Designing a minibinder against a DUF4440 domain-containing protein

This site asks a small helical protein to cover hydrophobic side chains interspersed with arginines and aspartates, on a surface assembled from loops, helices and strands. Burying the nonpolar patches can pay, but any charge or backbone group covered along the way needs a partner to replace the water it loses. The target is a DUF4440 domain-containing protein from Thermomonosporaceae, and the binder has 74 residues. Every structure and every effect on binding described here is computed, not measured.

Target sequence: MNPDSFDIYRLLPFSRDDFAAAADLAQRFTAAYGTYRFDEDPKVYVDRLGGMVTEELRAELARGASAPGLLDERRQEQVVAAGTATLDRIRDVENNSVIFLVTGQQRVTRSGEEAQERRQYAVTVSRDGGSWRVYAFEPADVGQAGDTG

Starting binder: MKLSDEKVAELREQLAAIEAGVEVITDDPELNYHIGEWLAGLMERIGDFEKARQLRELAARFAEAAEEERRRQQ

The predicted pose of the binder on its target:
């Protein structure tokens, strides 16, 4: 069989459009995760993310967003963050999921002083009922940081 | 993931077809670049360094196409 053209996606469990949607979701989530204000209700933040994630990850985000120490620190410093994201590479492809490495970039204001911050994340997106959801989200260097504790 | 032996053989055939002149679809060159690089890594892990090199050369063609596309949109 001699196809008229080479299609790199033929060997993979997902179509080009599926991969594009997954990559777009990973980037949109990472940007949204890094976008928040000290004076917003944590429920508003979680609701903004909720359509992009699995139910389990939504629950984890809700617990994290409501952590008293985090909220106190953000309020004390009057933190405002605006996030963007770029796709760095594909880390792994499985039958029902893809792991992307995504750099989240933030313009962050703390106590009136603005800084640029960047962090790479491993973003696992999974297929559920024909649509993608973020299943796991963690800093890419967590295991590489030498967690010896 | 690991590709099955059958999919590895199919990949090798498709790369040979590219060398023979089969057209390569470039309808999302930035994403294709990342897929090509990832497949090259798989071939390296099974010790097929020649096919890994071919995939990285193909990925470089996608990266060039993606860069040209960005310049035309500016």
């Amino acid at each position: 069989m001699n196809p008229d053209s080479f299609d790199i996606y033929r060997l993979l469990p997902f179509s080009r459009d599926d991969f594009a949607a997954a990559a777009d979701l990973a980037q949109r989530f990472t940007a949204a995760y890094g976008t928040y204000r000290f004076d917003e209700d944590p429920k508003v933040y979680v609701d903004r993310l909720g359509g992009m994630v699995t139910e389990e990850l939504r629950a984890e985000l809700a617990r994290g967003a409501s952590a008293p120490g985090l909220l106190d620190e953000r309020r004390q410093e009057q933190v405002v963050a605006a996030g963007t994201a770029t796709l760095d590479r594909i880390r792994d492809v499985e039958n029902n999921s893809v792991i992307f490495l995504v750099t989240g970039q933030q313009r962050v204001t703390r106590s009136g002083e603005e800084a640029q911050e960047r962090r790479q994340y491993a973003v696992t997106v999974s297929r559920d009922g024909g649509s993608w959801r973020v299943y796991a989200f963690e800093p890419a260097d967590v295991g590489q940081a030498g967690d010896t504790g | 993931m690991k590709l099955s032996d059958e999919k590895v053989a199919e990949l090798r055939e498709q790369l040979a077809a590219i060398e023979a002149g089969v057209e390569v679809i470039t309808d999302d060159p930035e994403l294709n670049y990342h897929i090509g690089e990832w497949l090259a890594g798989l071939m390296e892990r099974i010790g097929d360094f020649e096919k890994a090199r071919q995939l990285r050369e193909l990925a470089a063609r996608f990266a060039e196409a993606a860069e040209e596309e960005r310049r035309r949109q500016q």

At the outset, the binder's first helix lies against target F6 and L11, and the following loop runs past target S5 to D7 and reaches target R16. The second helix covers target I8, Y9, L12, F19 and the strand around I90. Each mutant is built on the current lead and compared with it. Substitutions always refer to the binder, and since they come in groups, explanations of their individual effects are inferences.

I25D/W38F/M43L is predicted to boost binding and becomes the current lead. In the binder's loop, I25 packs against target S5, F6 and D7 and makes a backbone hydrogen bond to F6; aspartate trades all this for a salt bridge with target R16. On the second helix, the smaller ring of F38 leaves target L12 and lies along target I90, R91, D92 and V93. Position 43 has no steady contact either way. The charge pair and the reseated ring are both plausible contributors.

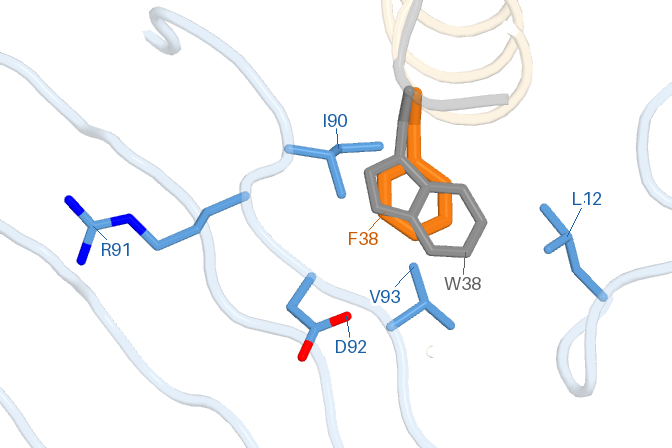
W38F beside target L12 and I90 to V93, with the old side chain gray, the new one orange and target residues blue. Only one of the repeated predictions is pictured each time, with dashes for its possible hydrogen bonds; the text goes by what most predictions agree on, which may be fewer bonds.

L11I/N32V/L55F is predicted to diminish binding, so it is set aside. Binder position 11 still touches target L11, and both V32 and F55 gain packing against target I8. Valine, however, cannot make the hydrogen bond that N32 offers target Y9, and binder K7 loses its contact with target L11. The extra hydrophobic contact apparently fails to cover these losses.

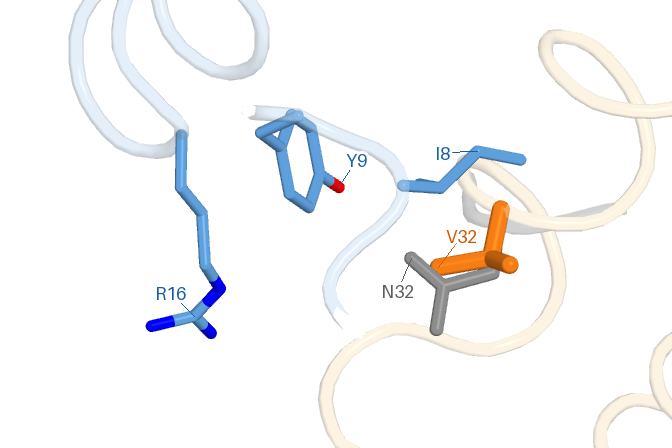
N32V with target I8, Y9 and R16.

The prediction for D27A/L31I is advantageous, and both substitutions are carried forward. Alanine gives up a salt bridge to target R16, but neighboring binder D28 forms one instead, despite coming close to the like charge of target D17. Near the start of the second helix, I31 keeps leucine's packing on target F19 and A20 while exchanging target Y9 for R16. The loop seems able to satisfy the arginine from more than one position.

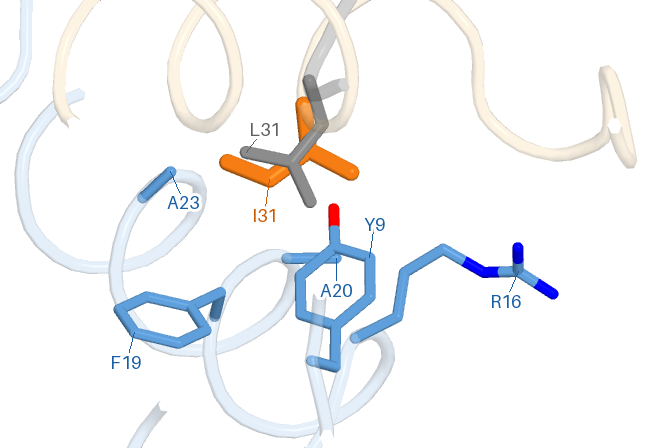
L31I among target Y9, R16, F19, A20 and A23.

K7Q/N32Q is predicted to be damaging and is not kept. In the first helix, Q7 preserves lysine's packing and backbone hydrogen bond with target L11. The longer amide at position 32 rests against target Y9 without hydrogen bonding to it, and binder D28 and I31 both stop packing on target R16. These local losses may account for the decline.

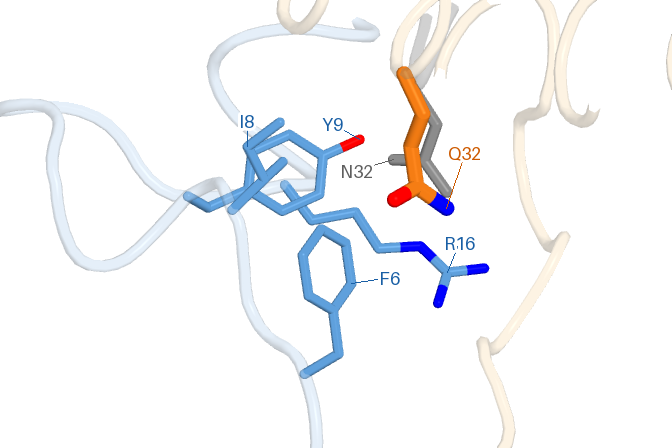
N32Q with target F6, I8, Y9 and R16.

With Q14L/A27D/N32Q, predicted binding diminishes sharply. Binder Q14, in the first helix, hydrogen bonds to the backbone of target D7 in the current lead; leucine packs on target F6, R10 and L11 but has no polar group to offer. Q32 again misses the hydrogen bond to target Y9, D27 only grazes target R16, and binder K7 lets go of target L11. Exchanging directed polar contacts for packing looks costly here.

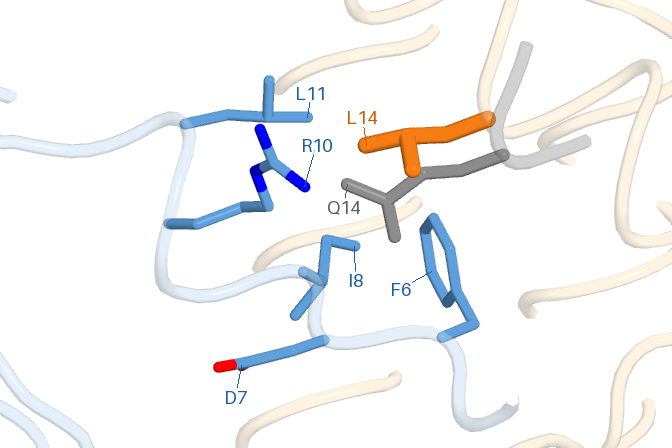
Q14L with target F6, D7, I8, R10 and L11.

L15M/E23K/A27L is also predicted to be severely damaging. Position 15 has no steady target contact with either side chain, and position 23 merely brushes target S5 and F6 with either charge. L27 adds packing on target R16. The contacts do not explain so large a drop, though reversing a charge and adding a hydrophobic group could unsettle the binder's loop.

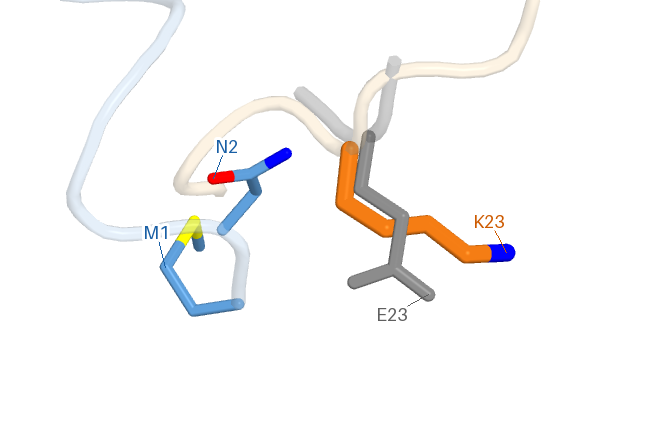
E23K near target M1 and N2.

A27D/N32Q/G36V is predicted to boost binding, making it the current lead. This time Q32 keeps the hydrogen bond to target Y9 and also packs on target R16. D27 and V36 barely reach target R16 and I8, respectively, much like the residues they replace. Binder Q14 moves off target F6 and adds a hydrogen bond to the backbone of target I8. Replacing a flexible glycine may steady the second helix, but G36V is not tested alone. The contrast with Q14L/A27D/N32Q shows how much the shared substitutions depend on their company.

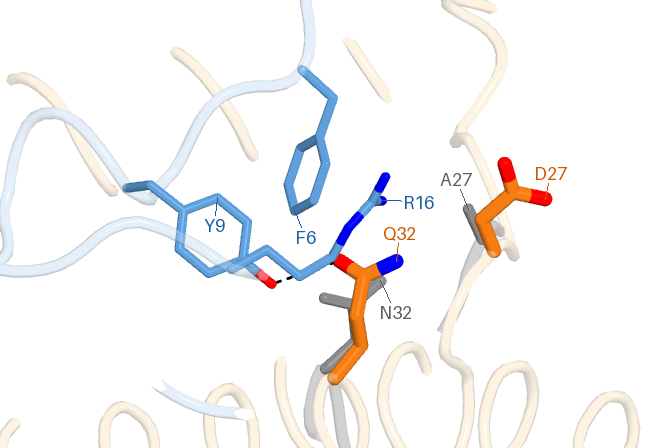
N32Q and A27D with target F6, Y9 and R16.

E10K/I18V/F38Y is predicted to diminish binding drastically, and the model finds no reliable way to place it on the target. In the current lead, binder E10 forms a salt bridge with target R10, I18 packs on target F6, and F38 lies along the target strand. Lysine would face a like charge, valine offers less surface, and tyrosine brings a hydroxyl that needs a partner. Without a dependable structure, these remain possibilities.

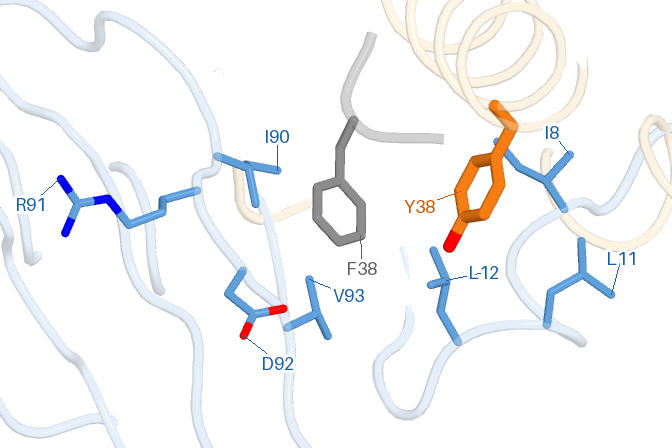
F38Y laid onto the earlier design's pose, with target I8, L11, L12 and I90 to V93.

For E10Q/I31L/H34L, the predicted effect is damaging. Q10 still packs on target L11 but forfeits the salt bridge to target R10. L31 covers target F19 and A20 just as isoleucine does. On the second helix, L34 retains histidine's contacts with target L87 and I90 but loses target R89. Binder Q14 also releases target I8, so several small losses may add up.

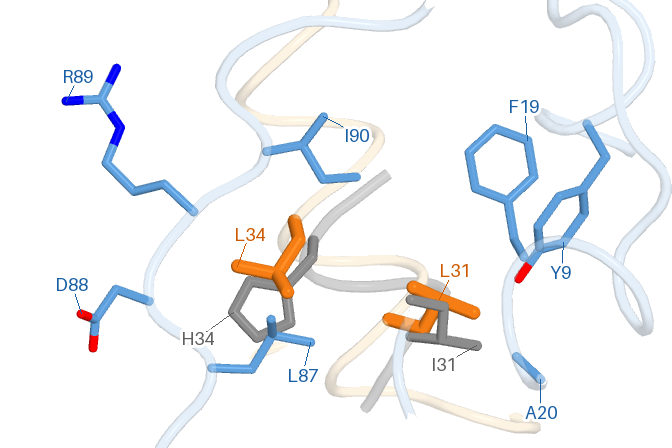
I31L and H34L with target Y9, F19, A20 and L87 to I90.

A large fall in predicted binding follows L3I/Q14E/V36A. Positions 3 and 36 have little target contact before or after. Glutamate resembles glutamine in shape but lacks its hydrogen bond donor, and E14 leaves the backbone of target D7 and I8 to pack on target F6 and pair with target R10. Binder E10 loses its own bridge to that arginine, so the charge pair is merely relocated while the backbone bonds disappear.

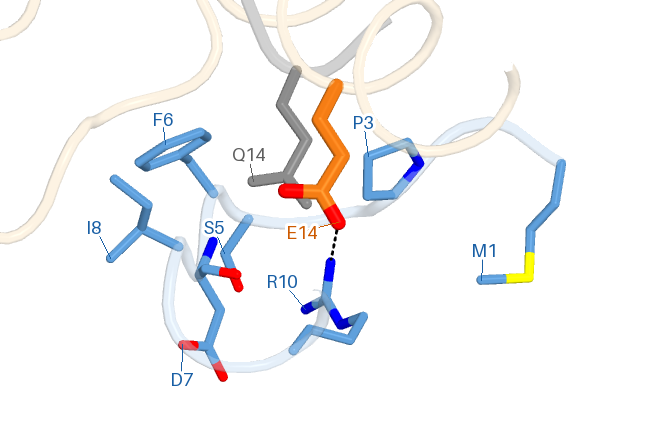
Q14E with target S5, F6, D7, I8 and R10.

Q14F/A17T/L39Q is predicted to be highly damaging and yields no trustworthy bound structure. Phenylalanine cannot reproduce the backbone hydrogen bonds of binder Q14, and glutamine puts a polar group where binder L39 packs on target I8. Either could be disruptive. Binder A17 has no steady target contact to lose.

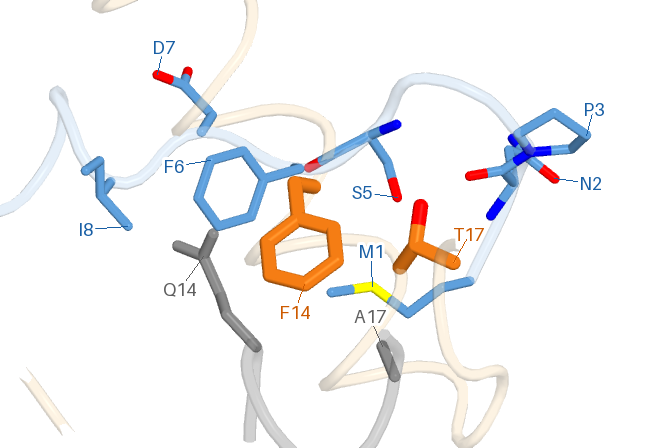
Q14F and A17T laid onto the earlier design's pose, with target M1 to P3 and S5 to I8.

Q14K/D27E is predicted to diminish binding. The longer E27 reaches target R16, making a salt bridge and a backbone hydrogen bond where aspartate hardly makes contact. K14 packs on target F6 and D7 but loses glutamine's bonds to the target backbone. Lysine can donate hydrogen bonds, so the amide's geometry and neutrality may matter as well.

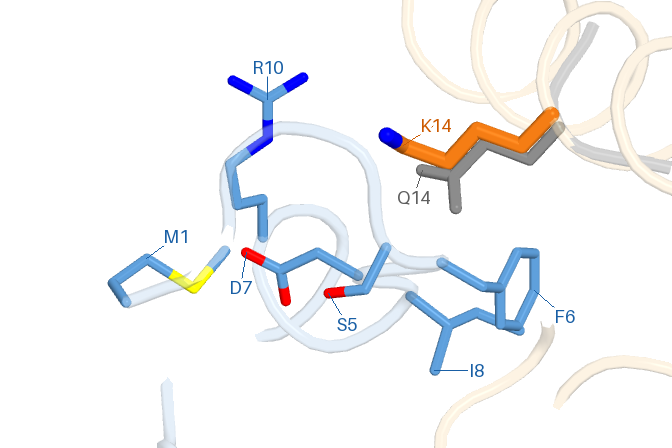
Q14K with target S5, F6, D7, I8 and R10.

Q14L/V24N/I31F comes out as strongly damaging in the prediction. L14 packs on target F6 and I8 without hydrogen bonding, and N24 abandons valine's contact with target F6. The large ring of F31 extends beyond target F19 and A20 to A23 and L87, but binder E10 and D28 both lose their salt bridges. Broader hydrophobic coverage does not appear to compensate.

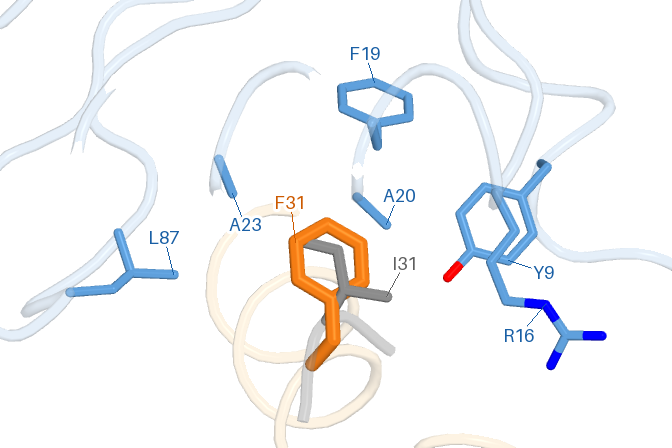
I31F among target Y9, R16, F19, A20, A23 and L87.

E10R/E23M/I35F is predicted to diminish binding greatly, leaving its placement on the target uncertain. Arginine at position 10 would confront target R10 with another positive charge. Binder I35 packs on target Y9 and F19, where a rigid aromatic ring may not fit. Binder E23 only skims target F6, so its contacts say little about methionine.

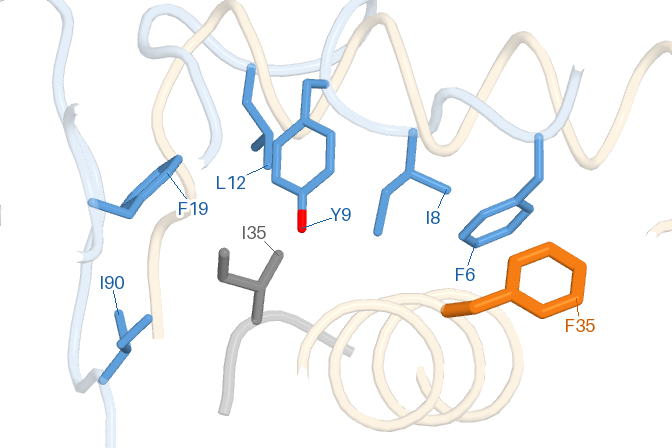
I35F laid onto the earlier design's pose, with target F6, I8, Y9, L12, F19 and I90.

Predicted binding also diminishes with I18V/D25N. V18 still packs on target F6, whereas neutral N25 loses the salt bridge to target R16 and has no steady contact left. That suggests the charge at position 25 is useful, although the shorter valine could contribute, and binder Q14 again loses its bond to target I8.

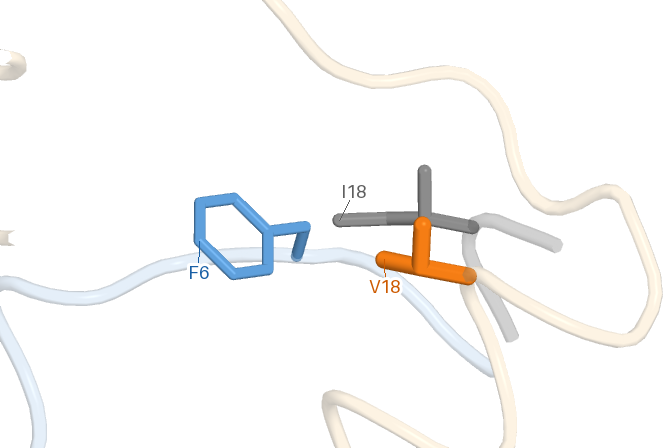
I18V beside target F6.

E10Q/Q32E/F38K is predicted to be very damaging, with no credible bound arrangement. E10Q removes the partner of target R10, Q32E puts a charge where an amide bonds to target Y9, and F38K replaces the ring on the target strand with a flexible cation near target R91. Since E10Q/I31L/H34L retains a bound structure, the substitutions at 32 and 38 are the likelier causes.

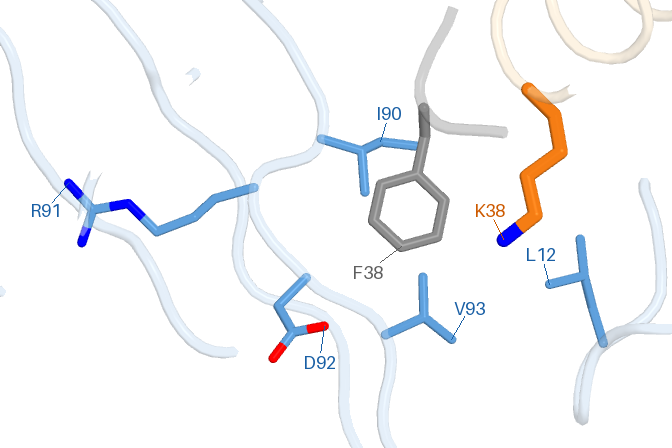
F38K laid onto the earlier design's pose, with target L12 and I90 to V93.

Q14I/D27Q is predicted to diminish binding. Q27 gains a hydrogen bond and packing with target R16, while I14 touches target F6 and I8 but cannot bond to their backbone. As with Q14K/D27E, closer contact from position 27 does not seem to offset the loss of binder Q14.

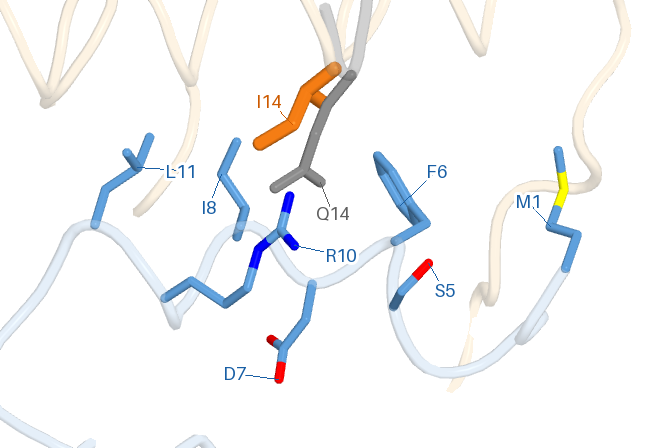
Q14I with target S5, F6, D7, I8, R10 and L11.

The best design overall is therefore the one produced by A27D/N32Q/G36V. It differs from the start by I25D/L31I/N32Q/G36V/W38F/M43L, with position 27 back at aspartate. Its interface is modelled with confidence, and it is predicted to bind far better than the starting design.

Final binder: MKLSDEKVAELREQLAAIEAGVEVDTDDPEIQYHIVEFLAGLLERIGDFEKARQLRELAARFAEAAEEERRRQQ

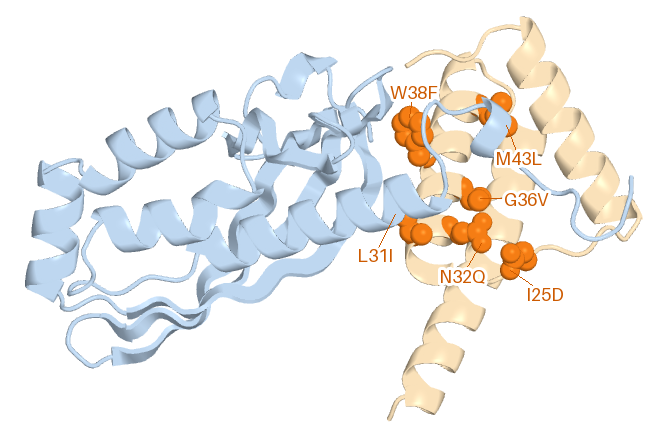
The whole final complex, with the target pale blue, the binder pale orange and side chains that differ from the start as orange spheres.

The predictions favor moderately sized hydrophobic side chains held in place by specific polar contacts. On the binder's second helix, that means isoleucines at 31 and 35 over target F19, A20 and Y9, leucine at 39 against target I8, and histidine at 34 and phenylalanine at 38 along the target strand from L87 to V93. Valine at 36 accompanies a predicted gain, perhaps by supporting the helix. Binder I18, V24 and L58 cover target F6, while binder K7 and L11 meet target L11.

Among polar groups, the predictions favor glutamine at 14 for the backbone of target D7 and I8, an amide at 32 that can hydrogen bond to target Y9, glutamate at 10 for target R10, and aspartates at 25 and 28 for target R16. Every mutant replacing binder Q14 or E10 is predicted to bind less well, though none changes either residue alone. The predictions argue against positive charge at 10, aromatic rings at 31 or 35, a hydroxyl or charge at 38, and longer side chains at 27. Above all, they discourage adding packing at the expense of an existing hydrogen bond or salt bridge.